# Mutations in a minibinder against Marinobacterium phosphohistidine phosphatase

A cysteine with its backbone available for hydrogen bonding marked the binding site on the target, phosphohistidine phosphatase from Marinobacterium. It lay in a strand, near helices and loops bearing aromatic, proline and charged residues.

Target sequence, possibly a single domain: MKILTLIRHAKSSWADPALADFERPLNHRGQRDLPGLVQRMQRQGPRPDQLHYSPALRTRLTAEPLKDAFNLHDDEALCSPTLYEADASALLDVLRRLPNSVNHTMLVGHNPGLLELVQQLCPEAPERLPTGTIIQLQLMISHWSALQCGCARKLWLDYPKLHRSARK

Starting 69-residue minibinder: QEPPILIPAREFDEFAAWIREYAAKRGLNFANLMGFRVRHLREFRRLLREFREDAARTGWSERYRRRNQ

Folding the sequences together gives this model.
């Protein structure tokens, strides 16, 4: 049994048009939502065997507190240029090559590729993944190389709006 | 098909800093270098190898860590 936890980075800023996309930081809302995202992921668990993340600033800023919260070693938190704005095919290629000793992979990435991947893997997929969404999938496979359409069921879906009160 | 590039988190931070210096010395834009190269993995691997060789030969990473303690 394999677990895949997919996280769309926290909300990023569009305020500075001079910044390249690769360098866009989190906006105020993203920064505000991130501690709660990390706390809820930590409570849900389990600890991932590996955390993979895109090299974009917004994904690195989202992944860093997750690495810290789970006390991941440097060789368990892996930055991959392949994940930068990756489509579903590129994401599948990364995941299918994972060693079978890895049972839980956490991945911080981007839409639309993350949503496309979830919709391919999981019949119960949501129509959208807002920024800061965590979706945890149980994969009905014994080896990562067997990852294929329809192999997943949803264990958990979380996003910041679920935790906002009408005030604050 | 080449395998995905996987870089431990601490090494990536050092590599990114090294690339900023690399780009500045050559009058290149860091974001263009990184953004373009992530779509051209062969060129990305070459640059990563250059970083690793430079760090091993000159102690660049060790000096970077001291500056940023």
């Amino acid at each position: 049994m394999k677990i895949l936890t997919l996280i769309r980075h926290a909300k990023s800023s569009w305020a500075d048009p001079a910044l390249a996309d690769f360098e866009r930081p989190l906006n105020h809302r993203g920064q505000r939502d991130l501690p709660g995202l990390v706390q809820r992921m930590q409570r849900q668990g389990p600890r991932p065997d590996q955390l993979h993340y895109s090299p974009a600033l917004r994904t690195r800023l989202t992944a860093e507190p997750l690495k810290d919260a789970f006390n991941l070693h440097d060789d368990e938190a892996l930055c991959s240029p392949t994940l930068y704005e990756a489509d579903a095919s590129a994401l599948l290629d990364v995941l299918r090559r994972l060693p079978n000793s890895v049972n839980h992979t956490m991945l911080v990435g981007h839409n639309p590729g993350l949503l496309e991947l979830v919709q391919q893997l999981c019949p119960e997929a949501p129509e959208r993944l807002p920024t800061g969404t965590i979706i945890q999938l149980q994969l009905m496979i014994s080896h990562w190389s067997a990852l294929q359409c329809g192999c997943a069921r949803k264990l958990w879906l979380d996003y910041p709006k679920l935790h906002r009160s009408a005030r604050k | 098909q080449e395998p995905p590039i996987l870089i431990p988190a601490r090494e990536f931070d050092e590599f990114a800093a090294w690339i900023r210096e690399y780009a500045a010395k050559r009058g290149l834009n860091f974001a263009n270098l990184m953004g373009f190269r992530v779509r051209h993995l062969r060129e990305f691997r070459r640059l990563l190898r250059e970083f690793r060789e430079d760090a091993a030969r000159t102690g660049w990473s060790e000096r970077y860590r001291r500056r940023n303690q």

All structures and binding effects were computational predictions, and none was measured experimentally.

In the starting model, the binder's N-terminal segment ran along that strand, with backbone hydrogen bonds from I5, I7 and A9 to target S80, C79 and A77, respectively. Three binder helices met the surrounding surface. Each trial was compared with the working design, the best sequence up to that point.

## Trial 1: L to I at position 6

Changing L to I at position 6 was predicted to be tolerated, but offered no gain and was not kept. This binder loop residue exchanged its contact with target H52 for one with L78. Either aliphatic side chain apparently suited these target strands.

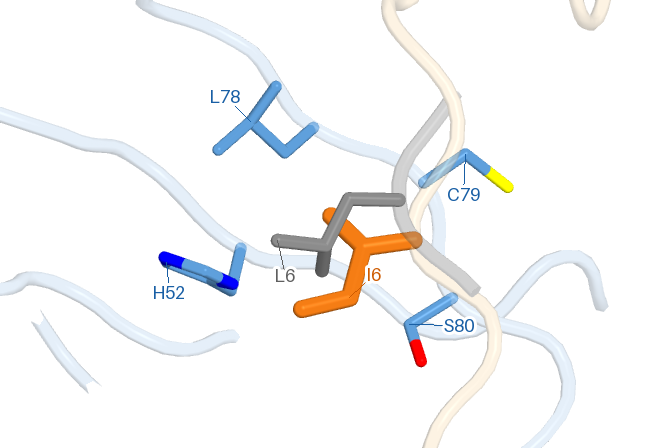
L to I at position 6, with the old side chain gray, the new one orange, and target H52, L78, C79 and S80 blue. Throughout, dashed lines are the polar contacts of just the one model drawn; the discussion ignores those that don't recur across predictions.

## Trial 2: R to K at position 10

The mutation of R to K at position 10, in helix 1, was predicted to be neutral, and the working design stood. Lysine preserved the positive charge and rested against target D74, which arginine had only grazed.

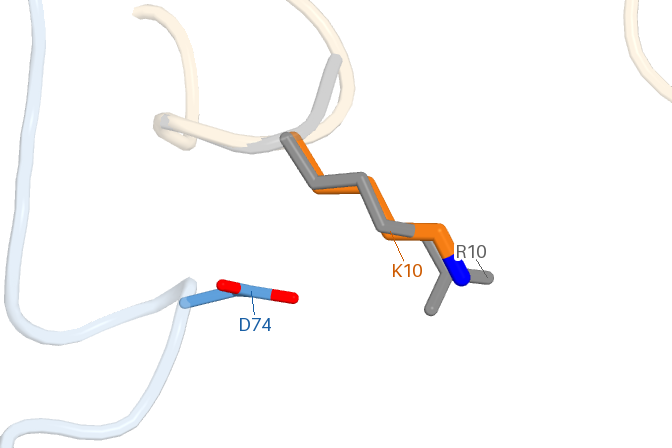
R to K at position 10, beside target D74.

## Trial 3: Q to L at position 1, F to H at position 30

Together, Q to L at position 1 and F to H at position 30 were predicted to be tolerated, though neither was adopted. The binder's first residue lost a glancing contact with target R97, and position 30, in helix 2, stopped brushing target F22 and E23. Such marginal contacts probably contributed little.

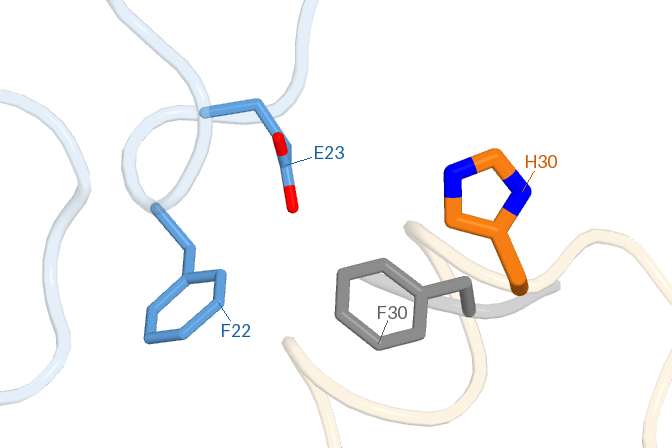
F to H at position 30, with target F22 and E23.

## Trial 4: P to M at position 8

Changing P to M at position 8 was predicted to be damaging, so proline stayed. The loop proline had lightly touched target D74, A77 and L78, whereas methionine lay against D74 and D75. These acidic residues may have offered a hydrophobic side chain too little to offset the loss of proline's rigidity.

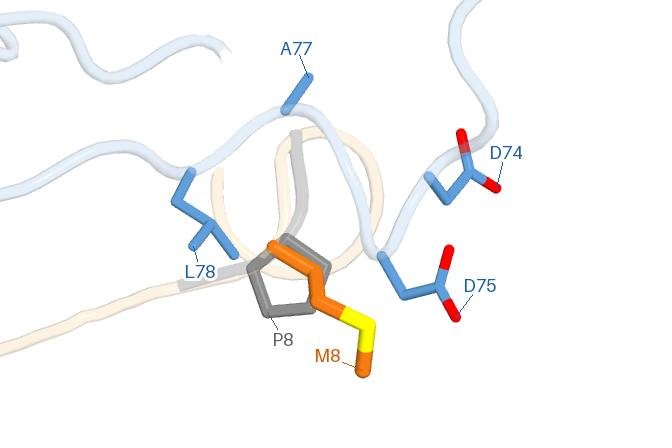
P to M at position 8, with target D74, D75, A77 and L78.

## Trial 5: P to F at position 4, L to F at position 6

A damaging effect was predicted for P to F at position 4 with L to F at position 6, and both were discarded. Binder position 4 added target T82 and D93 to its contacts with V94 and R97, while position 6 added target L78 and V94 to H52. The broader packing did not explain the result, although the rings may have strained the loop.

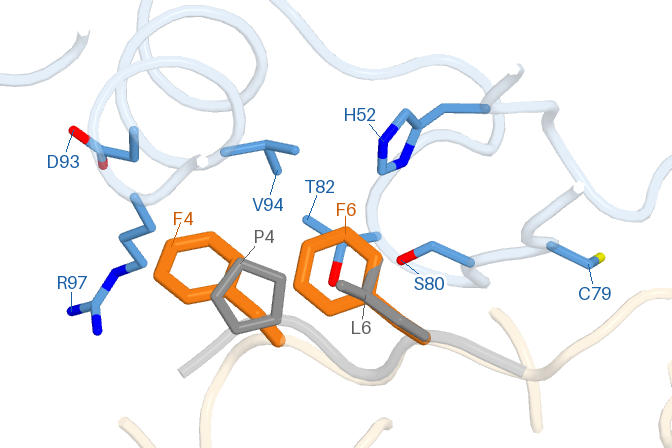
P to F at position 4 and L to F at position 6, with target residues including H52, T82, D93, V94 and R97.

## Trial 6: F to I at position 12, L to S at position 41

Combining F to I at position 12 with L to S at position 41 was predicted to be severely damaging and was rejected. Binder F12, in helix 1, had rested on target P55, R60 and C79, and binder L41, in helix 3, on target P81. The mutant could not be placed reliably on the target. Both mutations removed hydrophobic surface, a plausible cause, but this trial could not separate them.

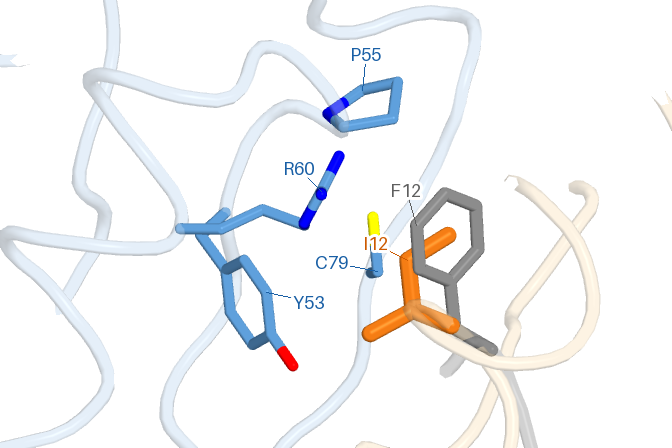
F to I at position 12, with target Y53, P55, R60 and C79.

## Trial 7: L to Q at position 6, A to V at position 9

L to Q at position 6 and A to V at position 9 were jointly predicted to be strongly damaging and were dropped. The polar binder Q6 met target L78 instead of H52. In helix 1, binder V9 kept the backbone bond to target A77 and the contact with K67, but pressed on Y53 and D74 in place of A77. A branched side chain may have crowded this spot, although the glutamine could also have been responsible.

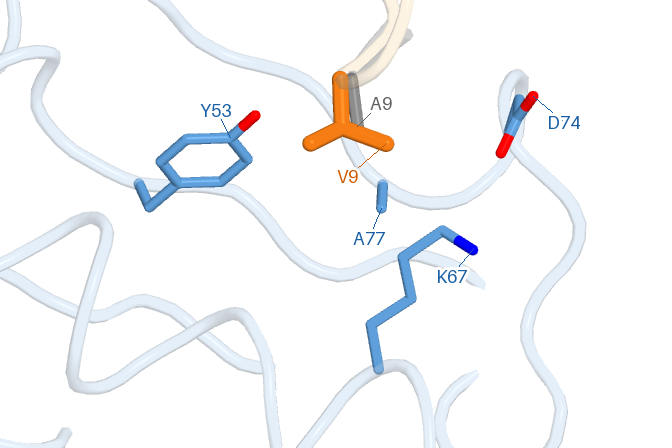
A to V at position 9, among target Y53, K67, D74 and A77.

## Trial 8: A to R at position 9, L to F at position 41

The pairing of A to R at position 9 with L to F at position 41 was predicted to be severely damaging and was set aside. No dependable bound arrangement emerged. Arginine put bulk and positive charge where alanine had fitted against target K67 and A77, and phenylalanine enlarged the residue facing target P81. Either could have spoiled the fit.

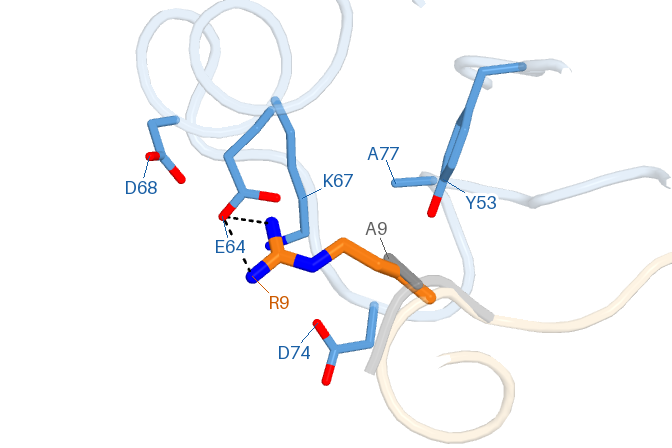
A to R at position 9, with target Y53, E64, K67, D68, D74 and A77.

## Trial 9: M to S at position 34, R to N at position 39

In helix 2, M to S at position 34 with R to N at position 39 was predicted to be damaging, leaving the working design unchanged. Binder S34 still touched target F22, but with less nonpolar surface than methionine, and binder N39 lost arginine's salt bridge to target E85. Both new residues also favor helices less, so the cause remained open.

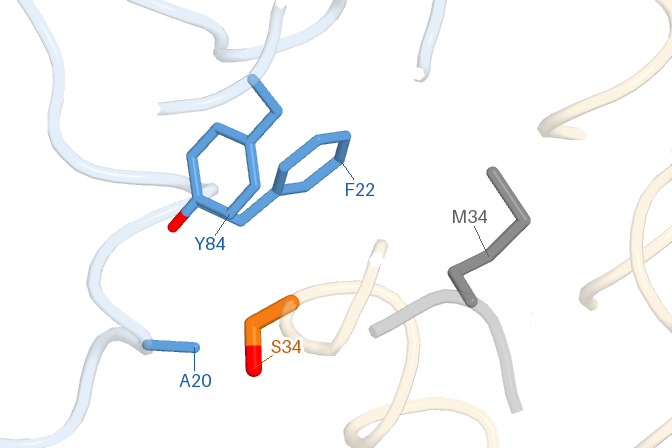
M to S at position 34, with the old binder laid onto the new pose beside target A20, F22 and Y84.

## Trial 10: F to I at position 12

Alone, F to I at position 12 was predicted to be damaging and was not retained. Isoleucine kept the contacts with target P55, R60 and C79 and added Y53, but binder P4 lost its packing on target V94 and R97, as did binder L6 on target H52. The flat ring probably seated the binder better. The larger penalty in trial 6 suggested that serine at position 41 had done additional harm there.

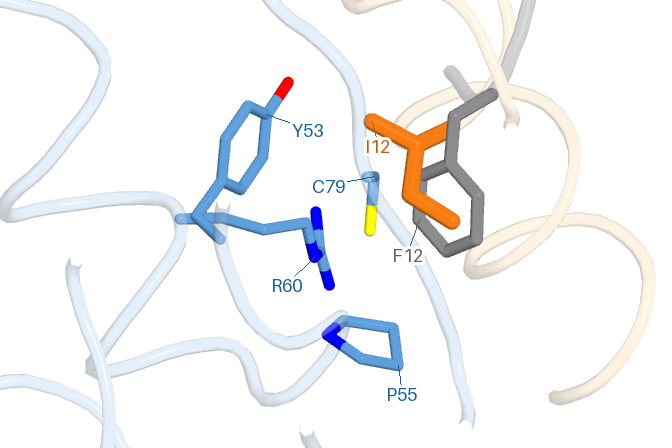
F to I at position 12, facing target Y53, P55, R60 and C79.

## Trial 11: P to Q at position 3

P to Q at position 3 was predicted to be tolerated without benefit, and proline remained. Both residues only skimmed target R97, consistent with an undemanding loop position at the edge of the interface.

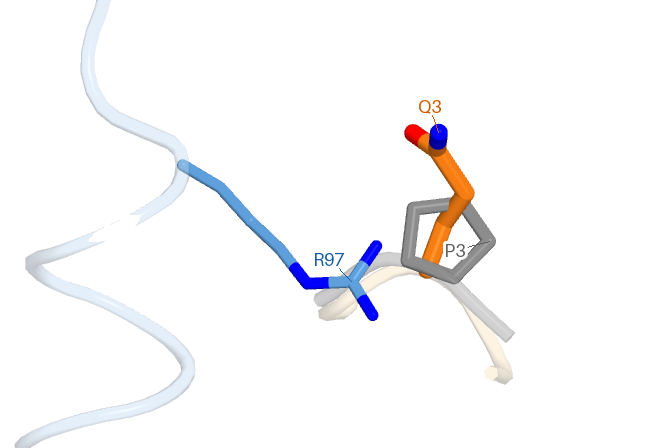
P to Q at position 3, near target R97.

## Trial 12: F to V at position 12, L to M at position 41

A strongly damaging effect was predicted for F to V at position 12 with L to M at position 41, and neither was kept. Binder V12 touched target Y53, R60 and C79 but no longer P55, while binder M41 preserved the contact with target P81. Valine may have been too small to replace the ring, though a cost from methionine could not be excluded.

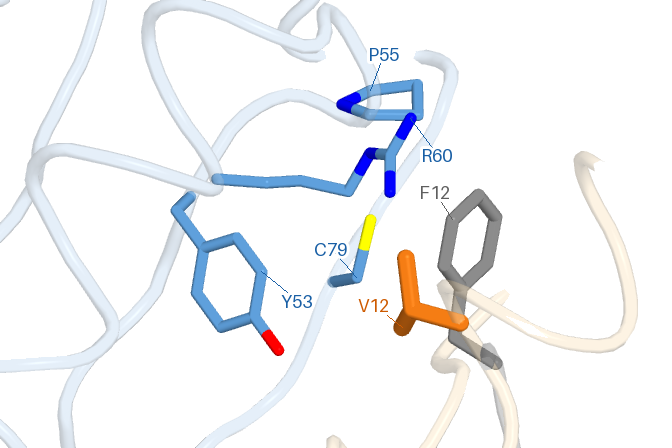
F to V at position 12, with target Y53, P55, R60 and C79.

## Trial 13: I to V at position 7, R to V at position 37

I to V at position 7 with R to V at position 37 was predicted to be advantageous, and both entered the working design. Binder V7 maintained the loop's backbone bond to target C79. Position 37, in helix 2, had no persistent target contact before or after, but its neighbor V38 gained one with target P55. The binder may have settled more closely, although neither mutation could be credited alone.

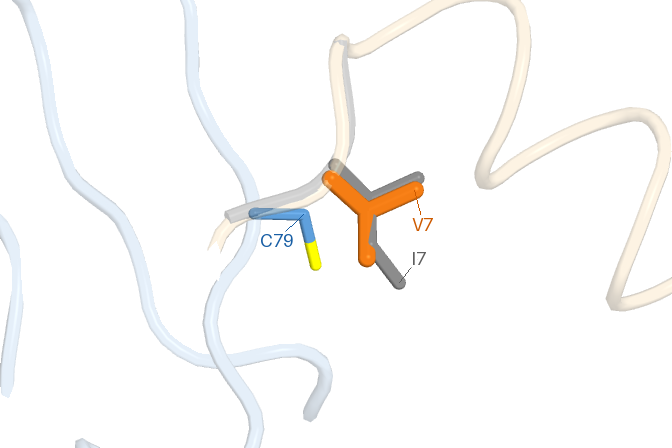
I to V at position 7, beside target C79.

## Trial 14: A to N at position 9, R to K at position 39

Changing A to N at position 9 and R to K at position 39 was predicted to be damaging, and the pair was discarded. Binder N9 gained a hydrogen bond to target Y53 but lost a backbone bond that alanine made to target D74 in the working design. Binder K39 still lay against target Y84, without arginine's hydrogen bond to it or salt bridge to target E85. The added bond apparently did not compensate.

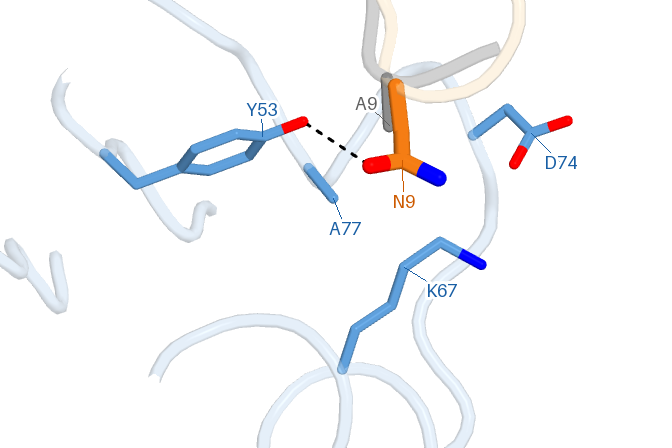
A to N at position 9, with target Y53, K67, D74 and A77.

## Trial 15: I to T at position 5, V to Y at position 7

I to T at position 5 with V to Y at position 7 was predicted to be severely damaging and was rejected. Binder I5 had hydrogen-bonded to target S80 and covered P81, while binder V7 had paired with target C79. The mutant's placement was too uncertain to assign contacts. Lost hydrophobicity at position 5 or added bulk at position 7 may have disrupted the pairing.

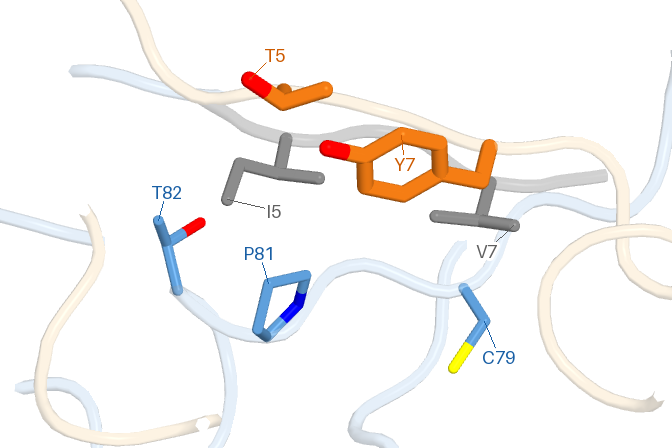
I to T at position 5 and V to Y at position 7, with target C79, P81 and T82.

## Trial 16: G to I at position 35

The single mutation of G to I at position 35 was predicted to be advantageous and was carried forward. Glycine had scarcely reached target F22, whereas isoleucine packed against the ring. Covering that hydrophobic surface, and perhaps steadying helix 2, apparently outweighed the loss of contact between binder R39 and target Y84.

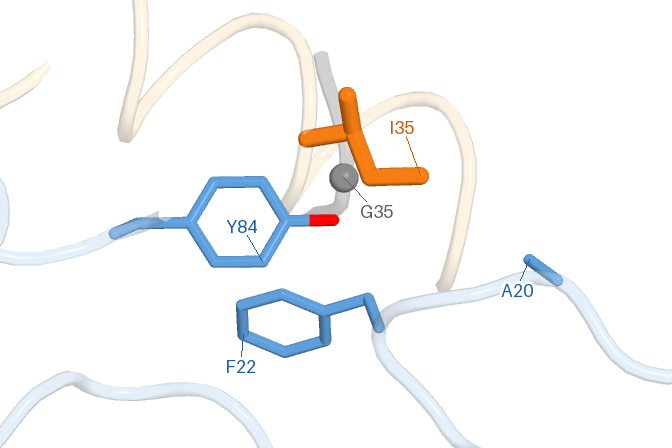
G to I at position 35, with target A20, F22 and Y84.

## Trial 17: V to I at position 7, I to G at position 35

Reverting V to I at position 7 and I to G at position 35 was predicted to be damaging, so V7 and I35 stayed. The backbone bond to target C79 survived, but position 35 again made only faint contact with target F22. That loss could have accounted for the outcome, leaving the preference between valine and isoleucine at position 7 unresolved.

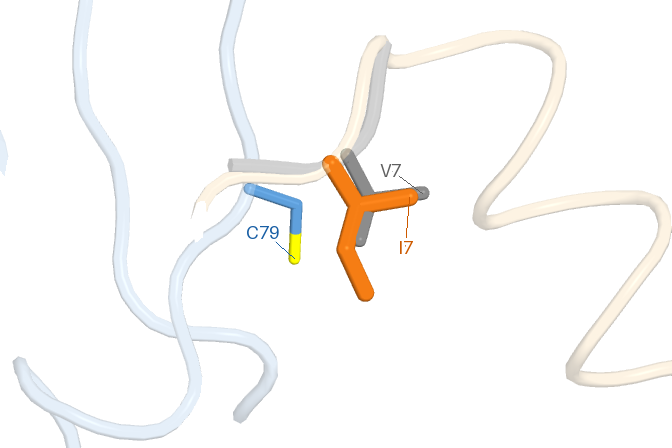
V to I at position 7, beside target C79.

## Trial 18: N to D at position 29, A to G at position 31

An advantageous effect was predicted for N to D at position 29 with A to G at position 31, and both joined the working design. Loop position 29, previously out of contact, now put a negative charge near target E23. In helix 2, glycine only brushed target A20, F22 and E23, where alanine had rested on E23.

These local changes did not explain the gain. A small repositioning might have, since binder R20 formed a salt bridge with target E23, and binder F30 and I35 gained contacts with target E23 and Y84, respectively. Binder R39 meanwhile lost its bridge to target E85.

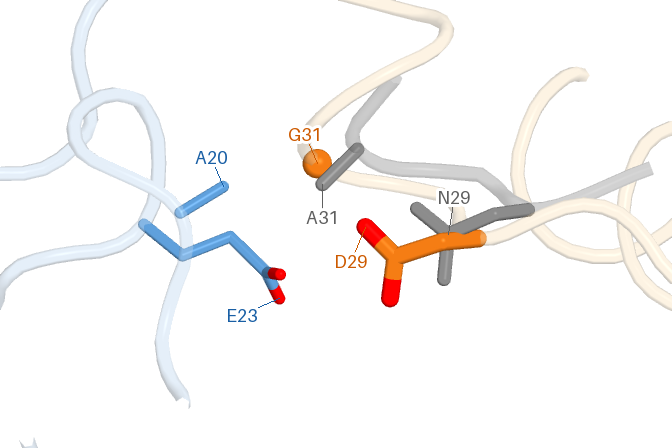
N to D at position 29 and A to G at position 31, with target A20 and E23.

## Trial 19: V to F at position 7

V to F at position 7 was predicted to be strongly damaging, and valine was retained. Phenylalanine kept the backbone bond to target C79 and also packed against that residue. However, binder L6 lost its contacts with target H52 and L78, and binder A9 its packing on target A77, suggesting that the ring displaced its neighbors from the strands.

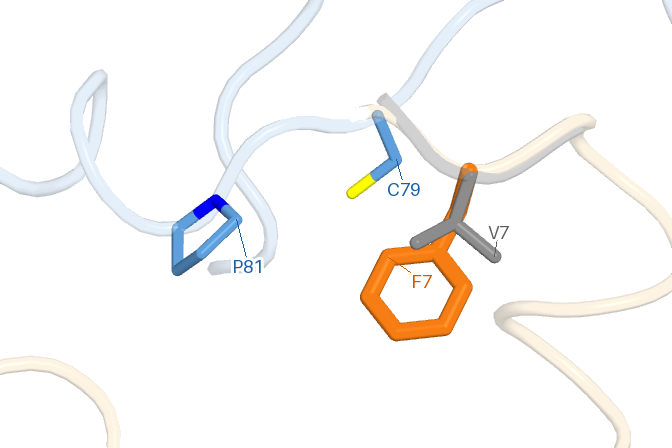
V to F at position 7, with target C79 and P81.

## The resulting design

The best design came from trial 18: QEPPILVPAREFDEFAAWIREYAAKRGLDFGNLMIFVVRHLREFRRLLREFREDAARTGWSERYRRRNQ

It carried I to V at position 7, N to D at position 29, A to G at position 31, G to I at position 35 and R to V at position 37. Together these were predicted to be strongly advantageous over the start, and the interface was modelled with confidence.

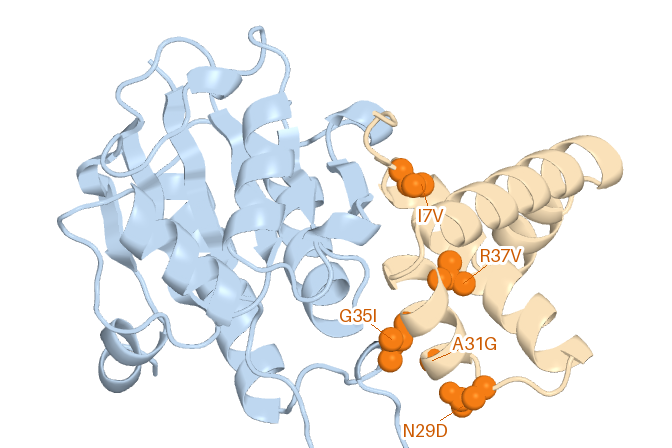
The final complex, with the target pale blue, the binder pale orange and side chains that differ from the start as orange spheres.

## What the target wants from a binder

The predictions favored a binder backbone paired with target A77, C79 and S80, carrying side chains that let it lie close. This meant a compact aliphatic residue at binder position 7 and, on evidence from paired mutations only, hydrophobic I5 and small A9. Aromatic binder F12 was preferred against target P55, R60 and C79. Hydrophobic binder M34, I35 and V38 covered the patch around target F22 and Y84, with I35 best supported, while binder L41 and F44 covered target P81. Binder D13 and R20 formed salt bridges with target R60 and E23, respectively, but were never mutated.

The predictions argued against aromatic bulk at binder position 7, smaller branched residues at position 12 and methionine in place of P8. Less directly, they disfavored enlarging A9 or making position 41 small and polar. Extra contacts at one position were a poor guide to predicted binding when other parts of the binder lost theirs.